Reshaping a nanobody against a bacterial UspA domain protein

The starting design is a nanobody whose three binding loops sit against a mostly helical patch of a bacterial UspA domain-containing protein. Structures and binding outcomes here are all predictions from a model, and none has been measured.

Target sequence: MIPNIKSILYVSDIEDGSRPAFRMAVSLAKQYDASVTFLHVIVPMPDSVKVALQNTLSVETYAKMQSDGVSKLKEIIGERIDAFCSSELGNLEWAPKFETLIAQGAIHHEIIEAAARQGADMIVMGTRTHSATKQFFMGSTANKVMRYCDVPVLVVPLS

Starting nanobody: QVQLQESGGGLVQAGGSLRLSCAVSGSNFKILFLDWYRQAPGKQRELVASLLSSGRTKYADSVKGRFTITRDNAKNTVYLQMNSLKPEDTAVYYCHADVLLGDLGDESADYWGQGTQVTVSS

The two are predicted to dock like this:
Amino acid sequence: MIPNIKSILYVSDIEDGSRPAFRMAVSLAKQYDASVTFLHVIVPMPDSVKVALQNTLSVETYAKMQSDGVSKLKEIIGERIDAFCSSELGNLEWAPKFETLIAQGAIHHEIIEAAARQGADMIVMGTRTHSATKQFFMGSTANKVMRYCDVPVLVVPLS
Amino acid sequence: QVQLQESGGGLVQAGGSLRLSCAVSGSNFKILFLDWYRQAPGKQRELVASLLSSGRTKYADSVKGRFTITRDNAKNTVYLQMNSLKPEDTAVYYCHADVLLGDLGDESADYWGQGTQVTVSS
């Protein structure tokens, strides 16, 4: 059966140099007349940092800081993604239907879960040889995604 | 560190059933995926079944409807119930876990058991 691609999950670490992967996702969306979901995954705080804060702060203060901090970070990232998409798509004759999804957790796990929940027909993501966050370093995330997903994964070299 | 120990393999006649168990032990980890792989002589290791932390499951086409992966969270044990076994299911079955280690932040690690032999006679 020939696949029918109508929903593309684009995954970005939102670091500099991610445009080639984004533009590939847009190009494929144009070809298939597909929607794009822009996913970013917020990396959780390491346990050593959590323990240090828990030992310093009250339970109530720590819980509020976590809740408020995640909500504010999602808002800031959402605004950054919206600005980026507007800049890249504003002059195009055609642009795909876009939505933004911000998840928190282990990167490959959240990608796989998002692909299932969104009914994605394929995933587009980048790889890097150097990354401050290590999110896409040497294709490690993509390798784990491909192990578990049921859909094609297009991996775009970035740096 | 995380350790995986499989059990429940053995010899069974075609059409029969076996239940494999994999006990996961260790400290300071969160399990993201629990999987069963198998490797028949002269073949590459292949994914048989996966269980995500969300409860979502995935099966190889060759075992759909016959095999069921489940987990006992209280015991940190994953099971593979294998029904309607065929000679083609003969292989060493490996338990695999993809885990998040608390000291490494968002990095995950792969752990494998030593395998348990399943032999299905015709």

Residues are numbered sequentially along each chain, without an antibody numbering scheme. In the nanobody's CDR1, Phe33 rests against the target's His108, His109, Ile112 and Tyr148. CDR2 forms salt bridges with the target's Glu113 and Asp150, while CDR3 presents acidic side chains to its Lys144 and Arg147. Each candidate carries changes to the nanobody and is compared with the baseline, the best design so far.

What happens with S50G and S108G? Ser50 in CDR2 grazes the target's Tyr148, and Ser108 in CDR3 hydrogen bonds to its Lys144 through both backbone and side chain. Predicted affinity is essentially unchanged, and the baseline stays. Gly50 makes no lasting contact, and the nanobody's Lys58 loses a hydrogen bond. Gly108 keeps the backbone bond, which may be why its hydroxyl is little missed.

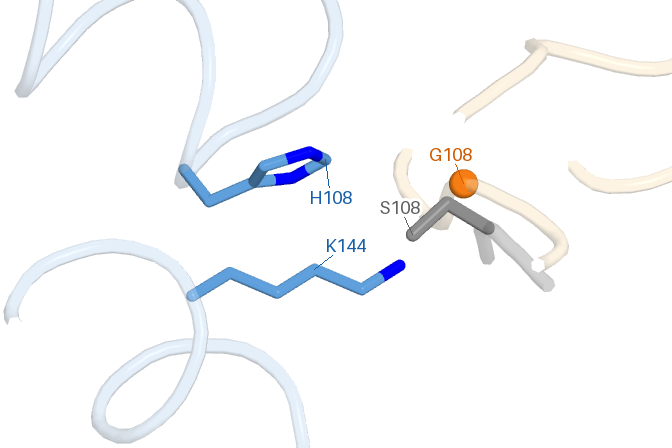
S108G near the target's His108 and Lys144, with the old side chain in gray, the new in orange and target residues in blue. Dashes in these pictures mark polar contacts in a single prediction; the discussion ignores those that don't recur across predictions.

How do F33D and S50N fare? Phe33 lies on the target's patch of histidines, Ile112 and Tyr148, which Ser50 only skims. This candidate ranks far lower, and the model cannot place it reliably. Swapping a ring for a charge on a largely nonpolar surface is a plausible cause, though Asn50 may contribute.

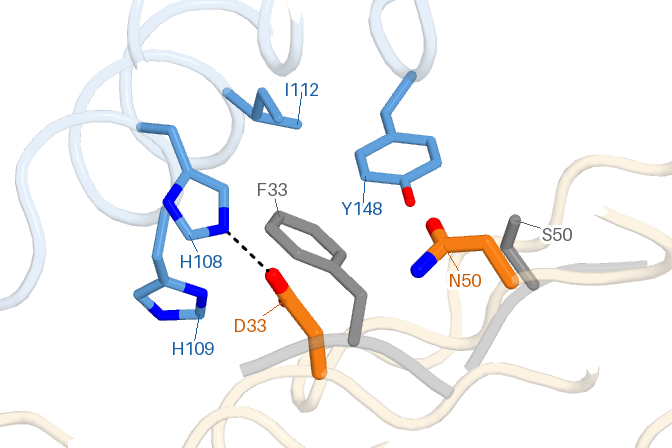
F33D and S50N beside the target's His108, His109, Ile112 and Tyr148.

What about S50E with D98N? Ser50 has little contact, whereas Asp98 in CDR3 hydrogen bonds to the target's His108 and forms a salt bridge with its Lys144. Predicted affinity decreases sharply, leaving no dependable pose. Asparagine has a similar shape but cannot form that salt bridge, and Glu50 adds bulk and charge, so either could be responsible.

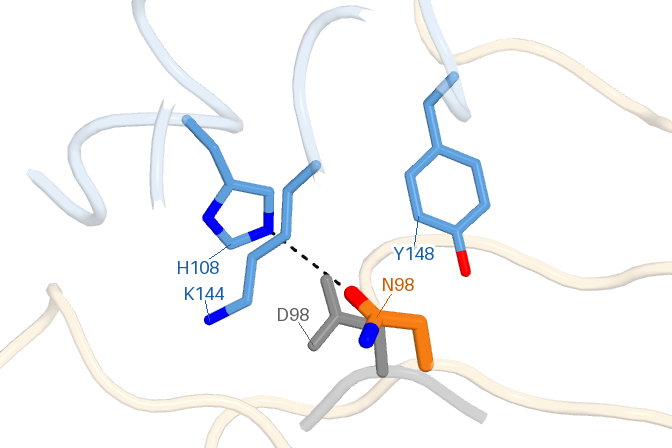
D98N near the target's His108, Lys144 and Tyr148.

Where do S54G and K58S lead? In CDR2, Ser54 hydrogen bonds to the target's Glu113, while Lys58 pairs with its Asp150 and bonds to its Tyr148 backbone. The candidate is expected to be a weaker binder. Gly54 hardly reaches Glu113, and Ser58 has no stable partner. The nanobody's Arg56 leaves Glu113 for Asp150, apparently without making up for the lost polar contacts.

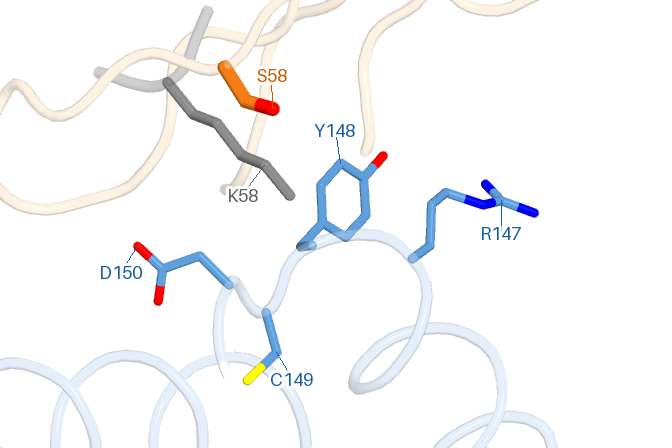
K58S near the target's Arg147, Tyr148, Cys149 and Asp150.

What comes of L32F and L52V? Leu32 in CDR1 leans on the target's His109, and Leu52 in CDR2 brushes its Ile112 and Glu113. The pair ranks lower, with an uncertain pose. A ring could crowd position 32, or valine could be too short at 52, but no contacts are available to settle it.

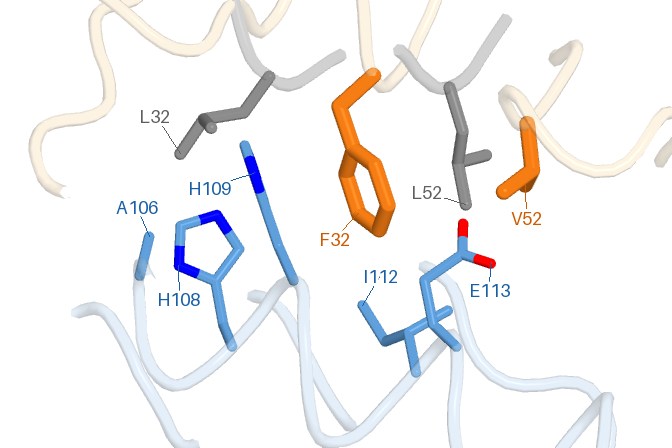
L32F and L52V near the target's His108, His109, Ile112 and Glu113.

How does the nanobody respond to F33L and G102H? Phe33 spans the target's central patch, and Gly102 in CDR3 forms a backbone-to-backbone hydrogen bond with its Asp47. Predicted affinity decreases. The pose shifts, Leu33 holds only the target's Tyr148, His102 has no lasting contact, and the CDR2 salt bridges disappear. Leucine may cover too little of the patch, although the lost backbone bond could matter too.

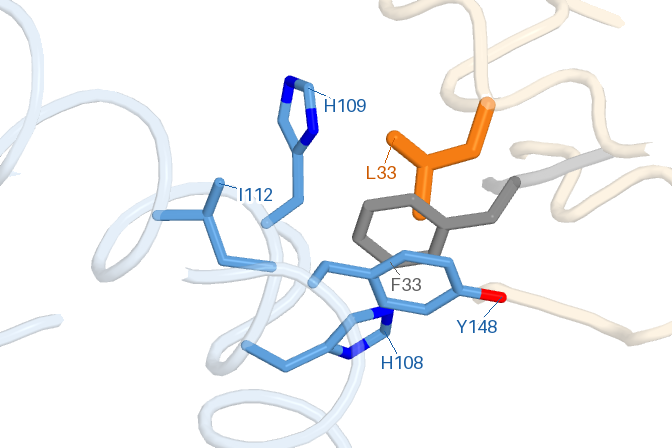
F33L against the target's His108, His109, Ile112 and Tyr148.

What do L52F and R56P do? Leu52 has only glancing contact with the target's Ile112 and Glu113. Its CDR2 neighbor Arg56 forms a salt bridge with Glu113 and rests on the target's Ala116. This candidate ranks higher and becomes the baseline. Phe52 now lies against Ile112 and Tyr148 of the target, while Pro56 has no steady partner. The ring probably fills space that leucine leaves open, though the two changes are not tested separately.

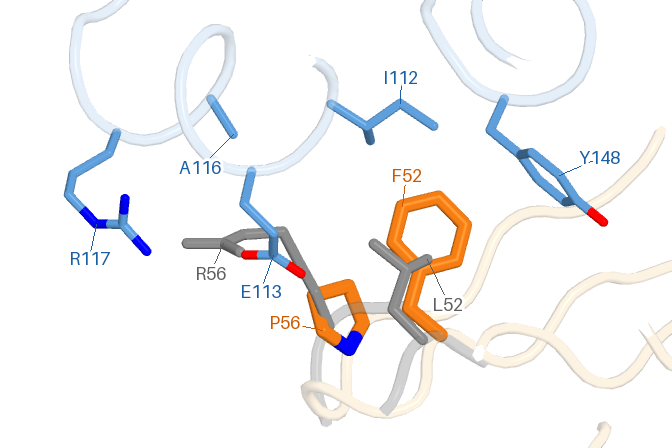
L52F and R56P near the target's Ile112, Glu113, Ala116 and Tyr148.

What if F33L is combined with D98G? Phe33 covers the target's His109, Ile112 and Tyr148, and Asp98 engages its His108 and Lys144. A much weaker binder is expected, and no convincing pose emerges. Shrinking the ring while removing the carboxylate likely weakens neighboring anchors together.

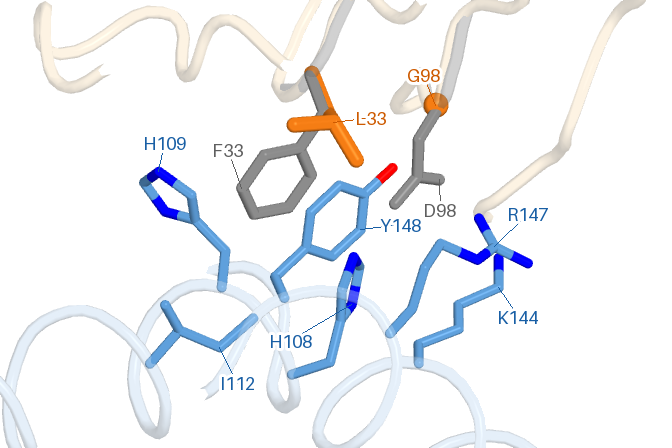
F33L and D98G laid onto the earlier design's pose, near the target's His108, His109, Ile112, Lys144 and Tyr148.

How do H96I and G102S work out? His96 in CDR3 just reaches the target's Arg147 and Tyr148, and Gly102 bonds to its Asp47 backbone. The candidate ranks far lower and has no reliable placement. The old contacts do not explain so large a drop, since His96 touches little and serine could still make a backbone bond.

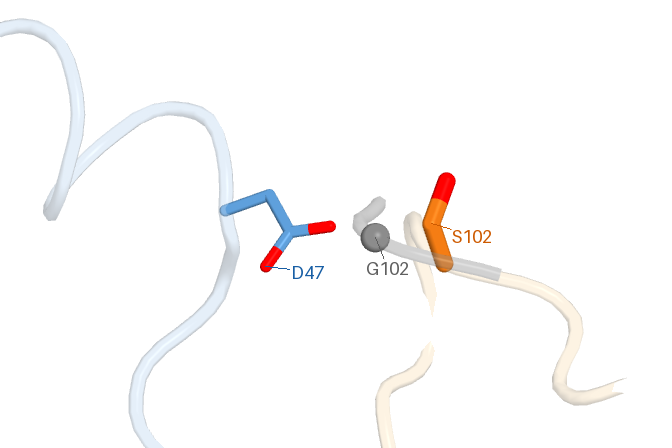
G102S beside the target's Asp47.

What follows from D35E and D106N? Asp35 in CDR1 presses against the target's Tyr148 and hydrogen bonds to it, while Asp106 in CDR3 rests on its Val43. Predicted affinity decreases steeply, and the pose is unresolved. Both changes look conservative, but glutamate's extra carbon might spoil a close fit at Tyr148. Asn106 cannot be ruled out.

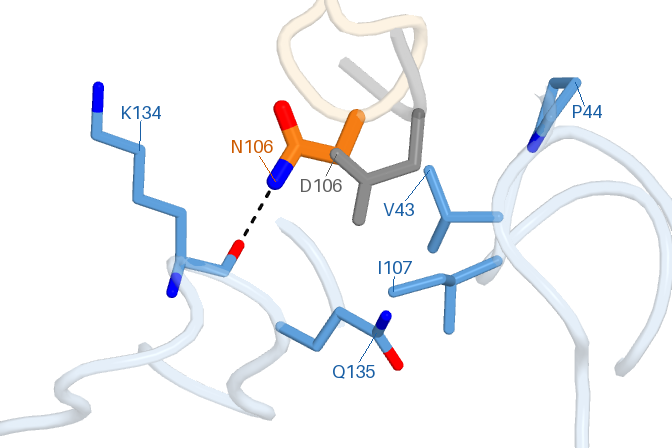
D106N near the target's Val43, Pro44 and Ile107.

What is the effect of K58Y and D98E? Lys58 holds the target's Asp150 and Tyr148 backbone, and Asp98 holds its His108 and Lys144. This pair ranks far below the baseline, without a trustworthy pose. Tyrosine gives up the positive charge facing Asp150, and glutamate has a longer reach, so both charge pairs may suffer.

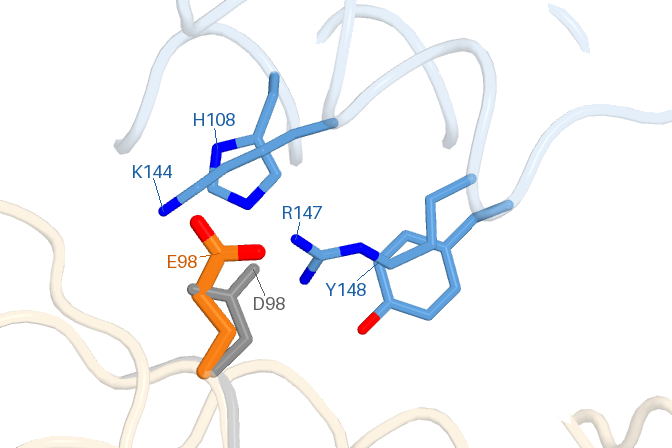
D98E laid onto the earlier design's pose, near the target's His108, Lys144, Arg147 and Tyr148.

How about G102L and D106G? Gly102 supplies the backbone bond to the target's Asp47, and Asp106 sits on its Val43. Predicted affinity increases, and both changes enter the baseline. Leu102 preserves the bond, showing that glycine is not required there, while Gly106 skims the target's Val43, Pro44 and Ala106. Removing a charge from this nonpolar spot may help, but the contacts offer no clear explanation.

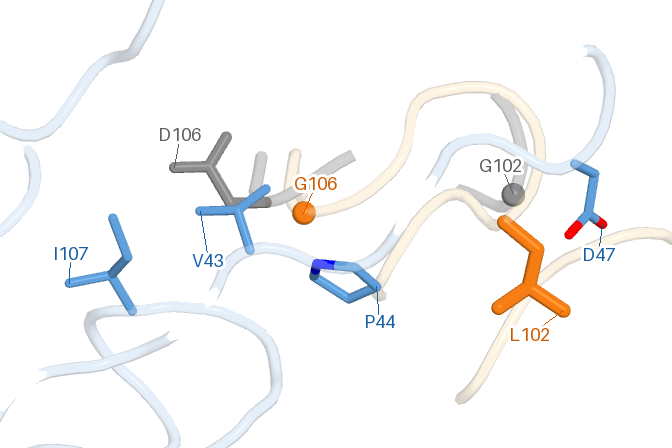
D106G and G102L near the target's Val43, Pro44, Asp47 and Ile107.

What do F33K and L104F bring? Phe33 lies across the target's His109, Ile112 and Tyr148, whereas Leu104 in CDR3 only grazes its Pro46. The candidate is expected to be a far weaker binder, and its position is uncertain. Putting a flexible, charged lysine where a flat ring fits is the likelier cause, given how little Leu104 touches.

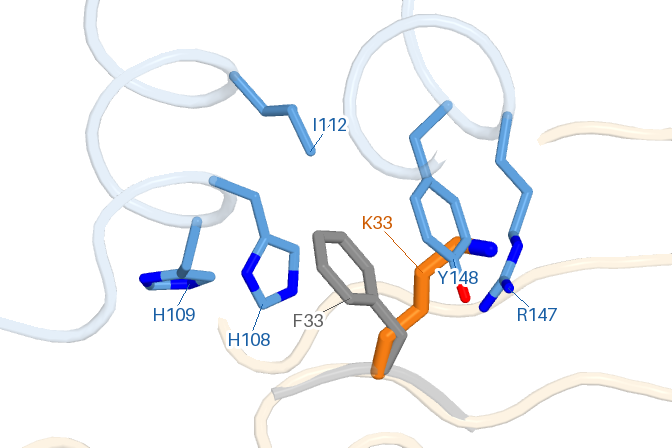
F33K laid onto the earlier design's pose, near the target's His108, His109, Ile112 and Tyr148.

What happens under L102W and D103R? Leu102 bonds to the backbone of the target's Asp47, and Asp103 sits close to that same negatively charged residue. The candidate ranks lower. Trp102 leans on Asp47 without the backbone bond, Arg103 finds no partner, and the nanobody's Asp110 loses a salt bridge to the target's Lys144. Those losses seem to outweigh any relief from charge repulsion.

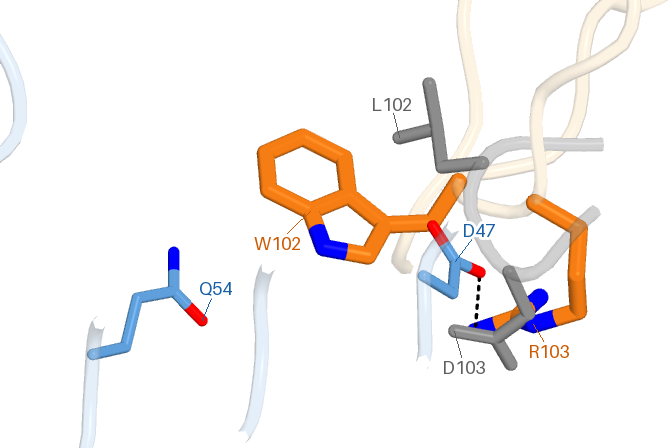
L102W and D103R near the target's Asp47 and Gln54.

Where do F33H and K58I leave things? Phe33 occupies the central patch, and Lys58 links to the target's Asp150 and Tyr148. Predicted affinity decreases greatly, with no settled pose. Histidine keeps a ring but is smaller and more polar, and isoleucine cannot form a salt bridge, so both may share the blame.

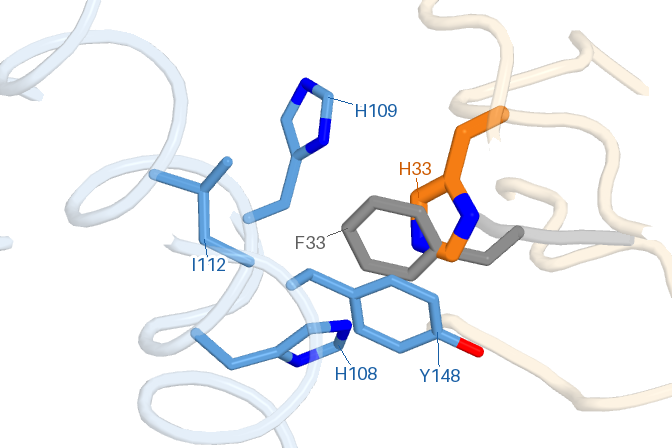
F33H beside the target's His108, His109, Ile112 and Tyr148.

How does D98E fare alongside D103P? Asp98 bridges the target's His108 and Lys144, and Asp103 lies near the like charge of its Asp47. This candidate ranks much lower. Yet Glu98 keeps both the hydrogen bond and the salt bridge, and Pro103 makes no lasting contact. The contacts do not account for the drop, though a longer side chain or a rigid proline might strain CDR3.

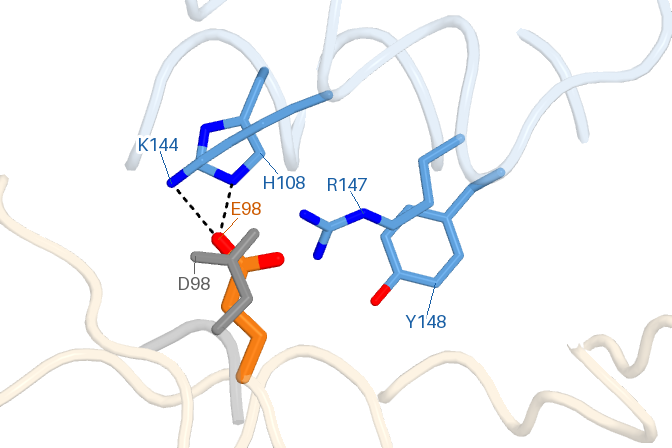
D98E near the target's His108, Lys144, Arg147 and Tyr148.

What results from P56R and L100Q? Pro56 has no regular contact, and Leu100 in CDR3 lightly touches the target's Ala106. A stronger binder is expected, so this becomes the baseline. The restored Arg56 rests on the target's Ala116 without its original salt bridge, Gln100 settles against Ala106, and Phe52 gains contact with the target's Ile112. Closer packing probably helps, though neither change can claim the credit alone.

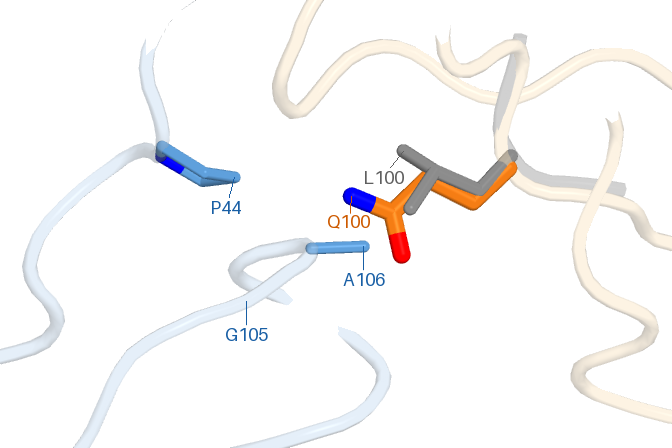
L100Q near the target's Pro44, Gly105 and Ala106.

What do S50K and D110W yield? Ser50 skims the target's Tyr148, and Asp110 in CDR3 forms salt bridges with its Lys144 and Arg147. Predicted affinity decreases. Trp110 lies against those basic residues and hydrogen bonds to Tyr148, but Lys50 brings a positive charge near Arg147, and the nanobody's Asp35 loses its hold on Tyr148. The added packing seems a poor trade for complementary charge.

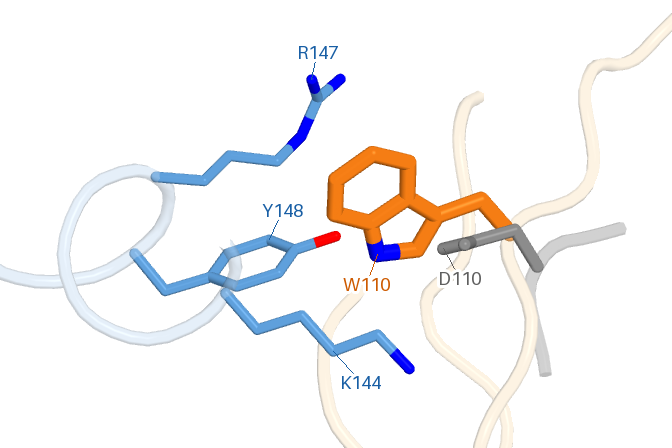
D110W against the target's Lys144, Arg147 and Tyr148.

The best design overall carries L52F, L100Q, G102L and D106G, with position 56 back at arginine. It ranks far higher than the start, and its predicted interface is moderately confident.

Final nanobody: QVQLQESGGGLVQAGGSLRLSCAVSGSNFKILFLDWYRQAPGKQRELVASLFSSGRTKYADSVKGRFTITRDNAKNTVYLQMNSLKPEDTAVYYCHADVQLLDLGGESADYWGQGTQVTVSS

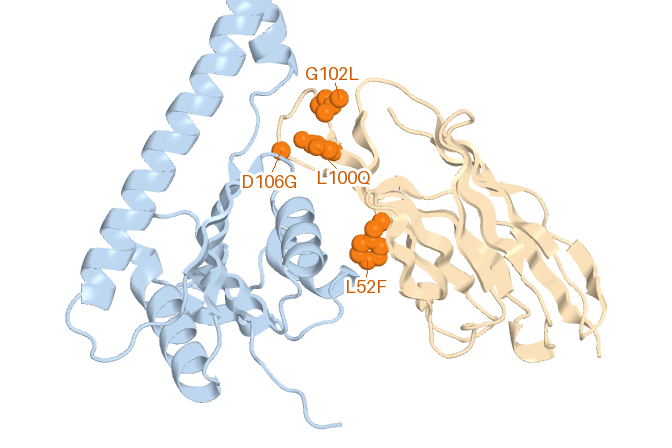
The final complex, with the target in pale blue, the nanobody in pale orange and side chains that differ from the start as orange spheres.

For this target, the predictions favor aromatic rings at nanobody positions 33 and 52, covering the surface around the target's Ile112 and Tyr148, with Asp35 bonding to that tyrosine. Around this core they favor matched charges: the nanobody's Asp98 and Asp110 facing the target's Lys144 and Arg147, and its Lys58 facing Asp150. Small polar serines at 53 and 54 suit the target's His109 and Glu113. At the edges, the preferred design packs Arg56 and Gln100 against target alanines, has glycine at 106, and keeps the backbone bond from position 102 to the target's Asp47.

Because changes come in pairs, individual blame is uncertain. Still, the predictions argue against smaller or polar replacements for Phe33, replacing Asp98 even with glutamate, removing the charge at 58 or 110, and placing a positive charge near the target's Arg147.